Nanobody designs against a Hoeflea winged helix-turn-helix transcriptional regulator

Target: MAGPPIAETLTALIGDRAYLALVEHYGGTRLYVPRSAGLSDLPGQIGEAAAGKLASAYGGEYIKVPLDRERRASHYRNNRLSNAEIARRLGITESGVERLFKRVRKAADDDQLSLL

Starting nanobody, numbered sequentially along the chain: QVQLVESGGGLVQPRGSLRLSCAASGFTSIILTMSWYRQAPGKEREMVSTITVLVGIINYSDSVKGRFTISRDNAKNTVYLHMNSLKPEDTAVYYCNAKDRGDSPWGQGTQVTVSS

A model of the two together, with the target as the first chain:
Amino acid sequence: MAGPPIAETLTALIGDRAYLALVEHYGGTRLYVPRSAGLSDLPGQIGEAAAGKLASAYGGEYIKVPLDRERRASHYRNNRLSNAEIARRLGITESGVERLFKRVRKAADDDQLSLL
Amino acid sequence: QVQLVESGGGLVQPRGSLRLSCAASGFTSIILTMSWYRQAPGKEREMVSTITVLVGIINYSDSVKGRFTISRDNAKNTVYLHMNSLKPEDTAVYYCNAKDRGDSPWGQGTQVTVSS
């Protein structure tokens, strides 16, 4: 097994809300993390505290920000966005959104069955 | 395409209050962040406040913290900037900005003048 996924590492570092904002803005890209949070857009995008924690941990480095479509899609559904709106935000088709939610539902069902 | 229309600017006395509005229309489901910027004559445009649309993270520049409040009306795709305790140095053209992952359209701006 590889080490813990970068998504888990980033979530533990900056928290769930800030991580969602991070992947919403930068998912699927390499992000340069400035040593000083105040010289970037990050405080306005993920919050001052979270930007500071990124700078402390990764200042002067690039990080590969996860695409994390499943976690983003779940968040958008919780905000009552339609499949068409979710597709536009994720940059995929509505069919892609449908397949994504089938995977999420299947994984949840498998977790439930493994507890029997 | 997103269109932004600012309103609510005007002439106000020091320590007065003013509320700016920015109405977004068009393809608004892809907007990640809405922001207020301002530009005084001879100065660079500077960030005033930002809000991430679905996550709800809010940030203010140091110069306006405690005096300005940004808010969003979910039903109308409208962002407000409630400005209190206004000072002559707050005199500027205030611009609304909407950011998605690709585009960053601007409104035409609204003039705020605080008499000295």

All complexes here are computer models, and all binding outcomes are predictions drawn from them.

Design 1. The binder's CDR2 takes methionine in place of Leu54 and isoleucine in place of Val55. Leu54 lies against target Tyr76, Leu81 and Arg89, while Val55 touches Arg17 and Ala21. The variant is predicted to bind more strongly than the starting nanobody and becomes the working design. Met54 adds Asn79 and a backbone hydrogen bond with His75, and Ile55 adds Leu20, Glu24 and His75. Fuller packing on the target's helices probably helps, though either change could be responsible.

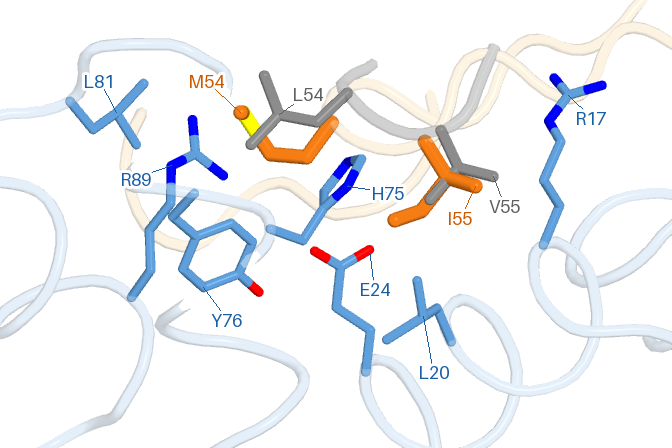
Methionine for Leu54 and isoleucine for Val55 near target Arg17, His75 and Tyr76, with old side chains gray, new ones orange and target residues blue. Each close-up shows one of several predicted models, with close polar atoms joined by dashes; a bond that most other predictions lack is treated as absent in the text.

Design 2. CDR1 takes tyrosine in place of Leu32, which rests on target Glu24 and His25. In terms of predicted binding, this is a step back from the working design. Tyr32 keeps only Glu24, and binder Arg101 also loses its packing on His25, so the ring may be too bulky here.

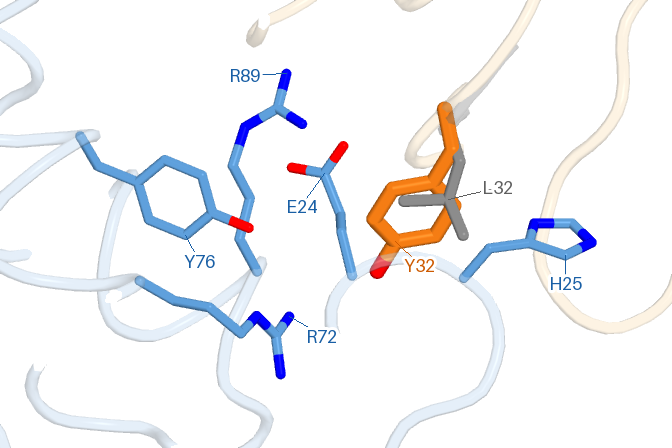
Tyrosine for Leu32 near target Glu24 and His25.

Design 3. The binder takes methionine in place of Thr33, glutamine in place of Thr52 and tryptophan in place of Asn59. Thr33 hydrogen-bonds to target His25, Thr52 touches Gln45, and Asn59 grazes Pro43, Gly44 and Glu48. Compared with the working design, the set gives far looser predicted binding. No reliable complex emerges, perhaps because three larger side chains crowd the interface.

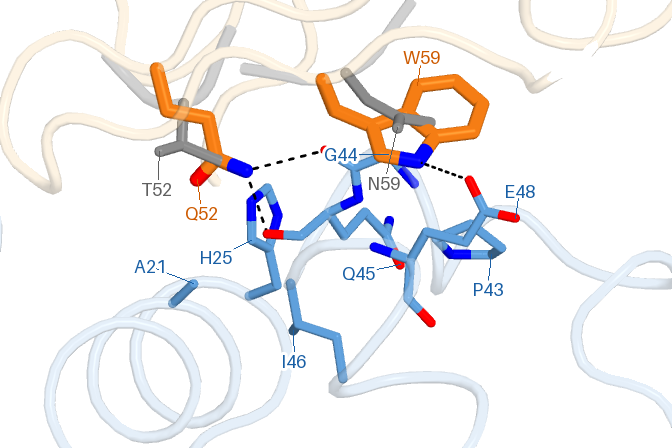
Tryptophan for Asn59 and glutamine for Thr52 near target Pro43, Gly44 and Gln45.

Design 4. CDR2 takes leucine in place of Gly56, which makes a backbone hydrogen bond with target Arg17. The change sharply reduces predicted affinity, and the model cannot place the binder with confidence. The loop may need glycine's backbone freedom, or may lack room for a side chain.

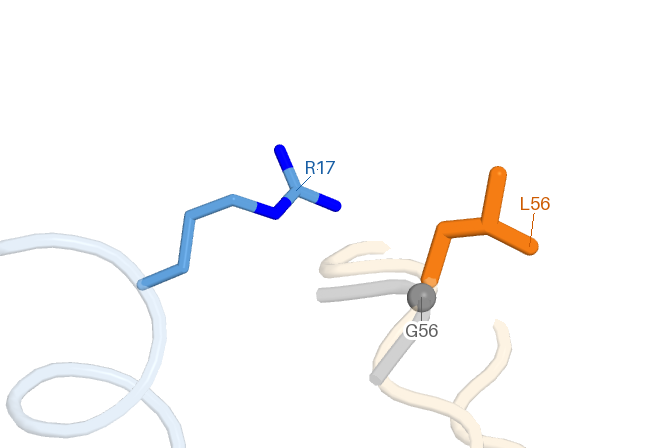
Leucine for Gly56 near target Arg17.

Design 5. The binder takes isoleucine in place of Thr28, leucine in place of Ile55 and isoleucine in place of Arg101. Thr28 brushes target Arg89, Ile55 packs along the helix from Arg17 to Glu24, and CDR3's Arg101 hydrogen-bonds to the backbone of His25 and Gly27. The set is predicted to fall far short of the working design, and its pose is uncertain. Isoleucine cannot make arginine's side-chain hydrogen bonds, which is one possible cause.

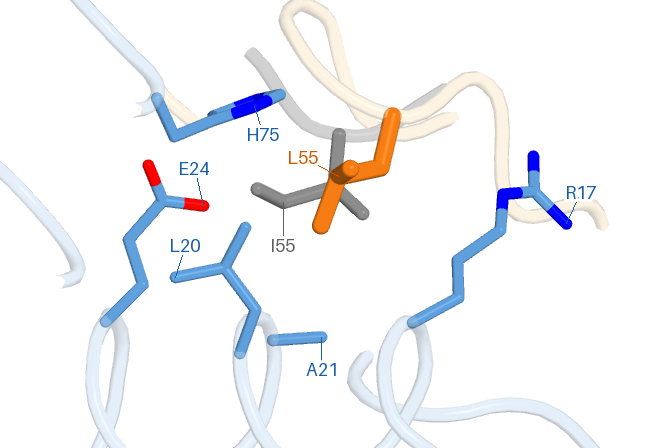
Leucine for Ile55 near target Arg17, Leu20 and Ala21.

Design 6. CDR2 takes glutamate in place of Val53, glutamine in place of Met54 and aspartate in place of Ile57. Val53 skims target Arg89, Met54 sits against Tyr76 and Leu81, and Ile57 touches Arg17 and Ile46. Predicted binding drops steeply, with no dependable pose. Despite the nearby target arginines, this surface seems to prefer nonpolar partners.

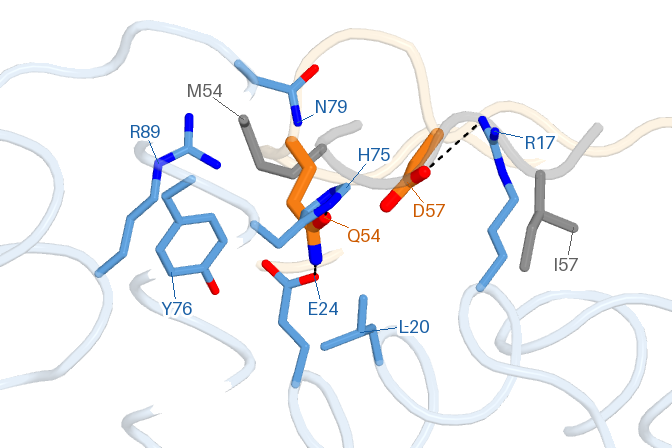
Glutamine for Met54 and aspartate for Ile57 near target Arg17, Tyr76 and Arg89.

Design 7. CDR2 takes histidine in place of Asn59, which only grazes target Pro43, Gly44 and Glu48. The variant is expected to bind more strongly and becomes the working design. His59 settles against Pro43 and Gly44, where a flat ring plausibly covers the proline and exposed backbone better. This apparently outweighs hydrogen bonds lost from binder Ile31 and Thr33.

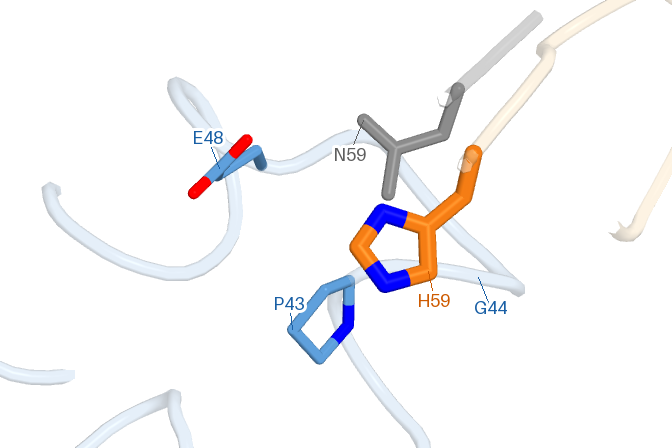
Histidine for Asn59 near target Pro43, Gly44 and Glu48.

Design 8. The binder takes valine in place of Ile55 and asparagine in place of His59. Ile55 touches target Arg17, Leu20 and Ala21, and His59 covers Pro43 and Gly44. For predicted binding, the pair is a setback from the working design. Val55 keeps the same partners but Asn59 loses Pro43, which fits the idea that the ring is useful.

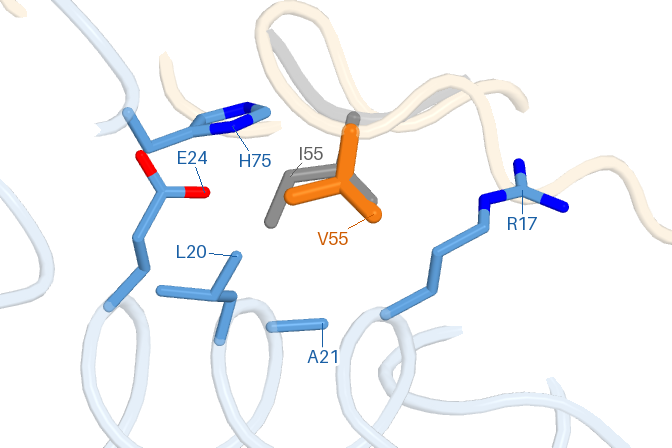
Valine for Ile55 near target Arg17, Leu20 and Ala21.

Design 9. The binder takes histidine in place of Ser29, asparagine in place of Gly56 and serine in place of Lys99. Ser29 lies against target Arg88 and Arg89, Gly56 bonds to Arg17, and Lys99 just reaches Asp41. Relative to the working design, modeled binding is much looser, and no trustworthy complex forms. Design 4 makes the loss of glycine a suspect, though the other changes may contribute.

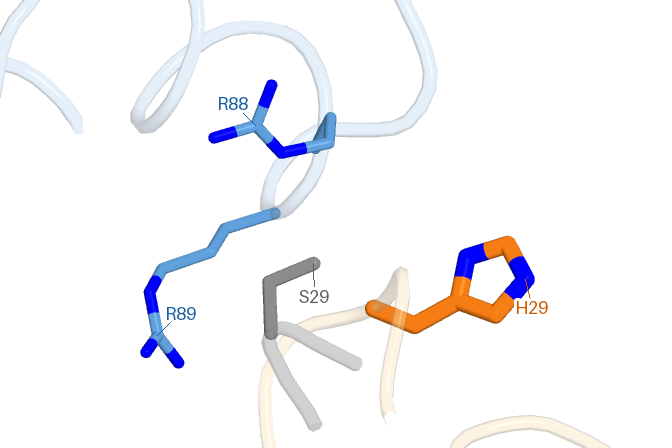
Histidine for Ser29, overlaid on the earlier design's pose, near target Arg88 and Arg89.

Design 10. CDR1 takes glutamine in place of Thr33, which now packs against target His25. The change leaves predicted affinity about the same, and the working design keeps threonine. Gln33 hydrogen-bonds to the backbone of Gly44, while binder Arg101 loses bonds to Val23 and Glu24. The gains and losses seem to cancel.

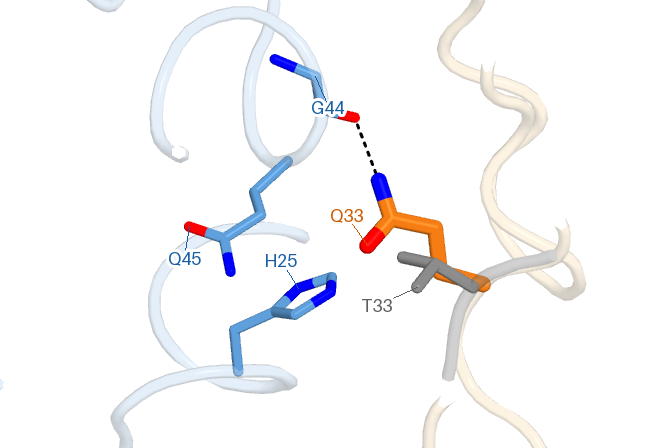
Glutamine for Thr33 near target His25, Gly44 and Gln45.

Design 11. CDR2 takes leucine in place of Met54, proline in place of Ile55 and asparagine in place of His59. The old residues contact the target around Tyr76, Arg17 and Pro43, respectively. The set is predicted to underperform the working design by a wide margin, with no settled pose. Proline may distort the loop's backbone, but the other two changes also remove useful side chains.

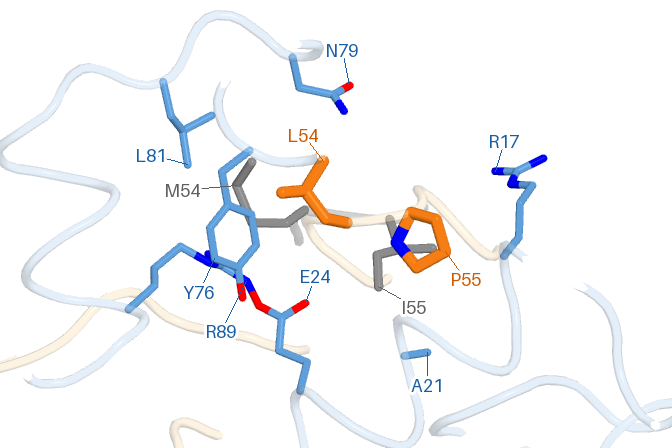
Leucine for Met54 and proline for Ile55 near target Arg17, Tyr76 and Leu81.

Design 12. The binder takes phenylalanine in place of Ser29, arginine in place of Ile30 and glutamine in place of Gly102. Ser29 meets target Arg88 and Arg89, Ile30 brushes Arg88, and Gly102 has no lasting contact. Predicted binding rises, and all three changes enter the working design. Phe29 keeps serine's partners, Arg30 and Gln102 make no stable contact, and binder Ile57 regains Arg17. An aromatic ring can stack well on arginines, but the contacts do not establish which change helps.

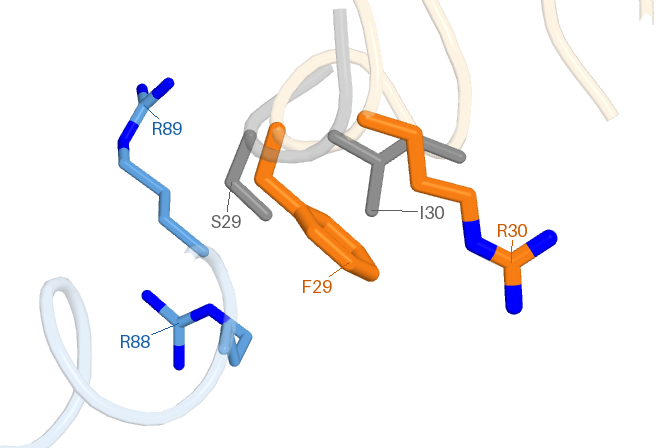
Phenylalanine for Ser29 and arginine for Ile30 near target Arg88 and Arg89.

Design 13. CDR2 takes tyrosine in place of Met54, which packs against target Tyr76, Leu81 and Arg89. The variant is expected to bind far less strongly than the working design. Tyr54 keeps the backbone bond with His75 and reaches Glu24 but loses Leu81, while binder Phe29 and Ile57 each lose packing on an arginine. The rigid ring probably fits poorly and displaces its neighbors.

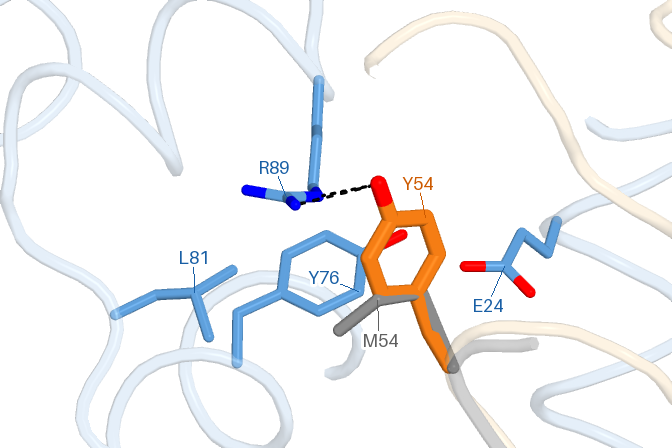
Tyrosine for Met54 near target Glu24, Tyr76, Leu81 and Arg89.

Design 14. CDR2 takes leucine in place of Met54 and alanine in place of Ile55. Met54 sits by target Tyr76 and Leu81, and Ile55 by Arg17, Leu20 and Ala21. In predicted binding, this is a large step back from the working design, and the binder's placement is unresolved. The pair likely leaves too little packing at the loop tip.

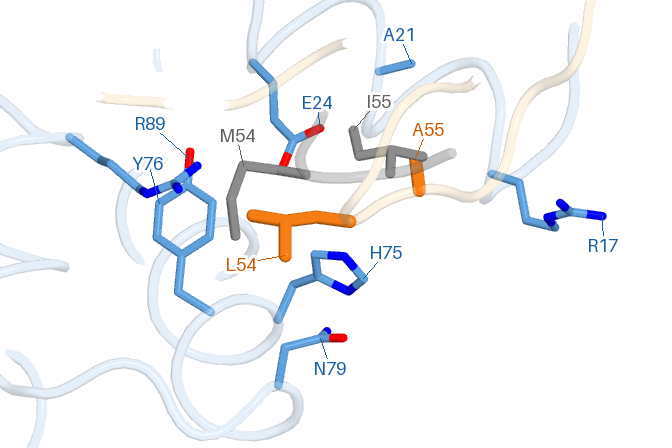
Leucine for Met54 and alanine for Ile55 near target Arg17, Ala21 and Tyr76.

Design 15. The binder takes tyrosine in place of Leu32, isoleucine in place of Thr52 and glutamate in place of Arg101. Leu32 touches target Glu24 and His25, and Thr52 touches Gln45. Arg101 hydrogen-bonds to the backbone of Val23, Glu24, His25 and Gly27, close to the like-charged Arg72. Against the working design, the set yields far looser predicted binding and no credible pose. Glutamate might complement Arg72 but cannot donate those bonds, and Tyr32 was already unfavorable alone.

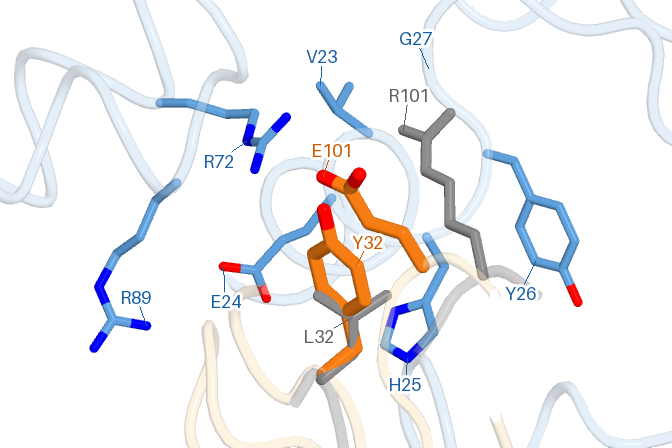
Glutamate for Arg101 and tyrosine for Leu32, overlaid on the earlier design's pose, near target Glu24, His25 and Arg72.

Design 16. CDR2 takes serine in place of Thr52, which rests on target Gln45. The change lowers predicted affinity. Ser52 only grazes Glu24, and binder Thr33 slips off His25. Threonine's methyl group seems to supply packing that serine cannot.

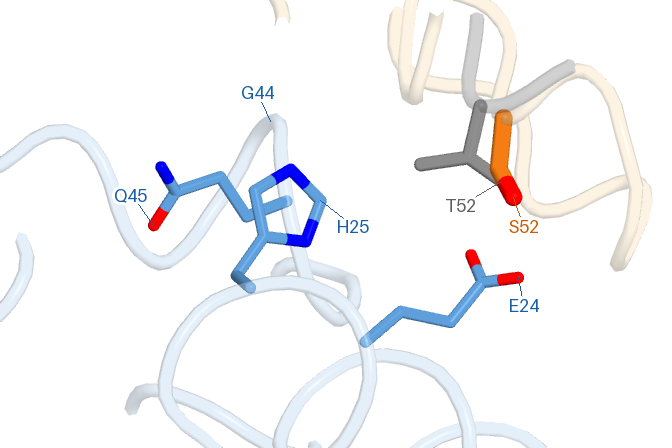
Serine for Thr52 near target Glu24, His25 and Gln45.

Design 17. The binder takes leucine in place of Met54, which touches target His75, Tyr76, Leu81 and Arg89. This variant is predicted to underperform the working design. Leu54 keeps Tyr76 and Arg89 but loses Leu81 and the backbone bond with His75. Methionine's flexible, unbranched chain probably fits this site better.

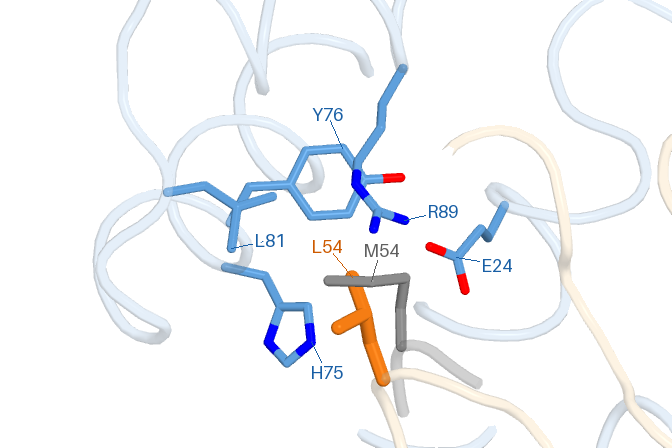
Leucine for Met54 near target His75, Tyr76, Leu81 and Arg89.

Design 18. CDR3 takes threonine in place of Arg101, which packs against target Tyr26 and hydrogen-bonds to the surrounding backbone. Predicted binding drops. Thr101 makes no lasting contact and is probably too short. Arginine's bonds at the end of this target helix appear to outweigh any repulsion from Arg72.

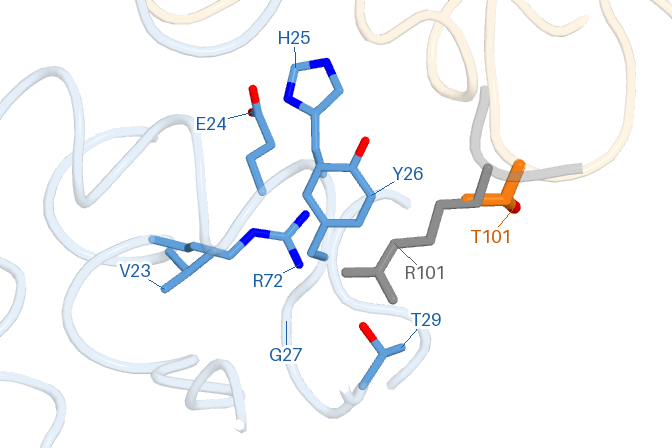
Threonine for Arg101 near target Glu24, His25, Tyr26 and Gly27.

The best overall is design 12, which carries Phe29, Arg30, Met54, Ile55, His59 and Gln102. It has a confidently modeled interface and is predicted to bind far more strongly than the starting nanobody.

Final sequence: QVQLVESGGGLVQPRGSLRLSCAASGFTFRILTMSWYRQAPGKEREMVSTITVMIGIIHYSDSVKGRFTISRDNAKNTVYLHMNSLKPEDTAVYYCNAKDRQDSPWGQGTQVTVSS

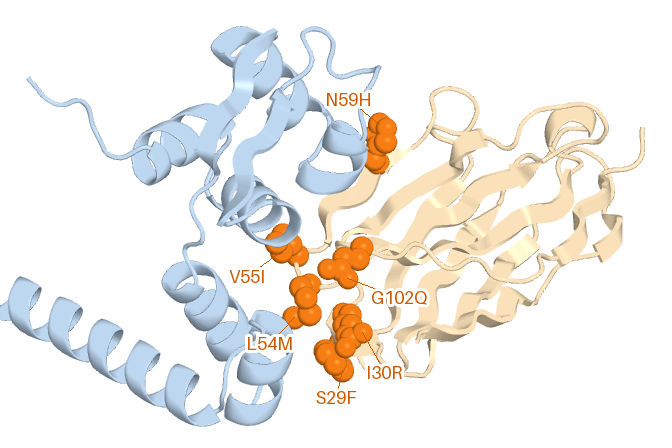
The final complex, with the target pale blue, the binder pale orange and side chains that differ from the start as orange spheres.

Against this target, the predictions favor a closely fitted, largely nonpolar CDR2. That means flexible methionine at binder position 54 against target Tyr76, Leu81 and Arg89, and isoleucines at 55 and 57 around Arg17. They also favor glycine at 56, threonine at 52 by Gln45, and histidine at 59 over Pro43 and Gly44.

Elsewhere in the binder, they favor Leu32 against target Glu24 and His25, and the long hydrogen-bond donor Arg101 at the end of that helix. Phe29 against Arg88 and Arg89 is supported only as part of a set, and position 33 accepts threonine or glutamine. Binder Lys65 and Lys99 form modeled salt bridges with target Glu48 and Asp41, though neither is tested alone.

The predictions argue against tyrosine at binder position 32 or 54, leucine at 54 or 56, and shorter side chains at 52 or 101. Making several of CDR2's nonpolar residues polar or acidic at once is also disfavored.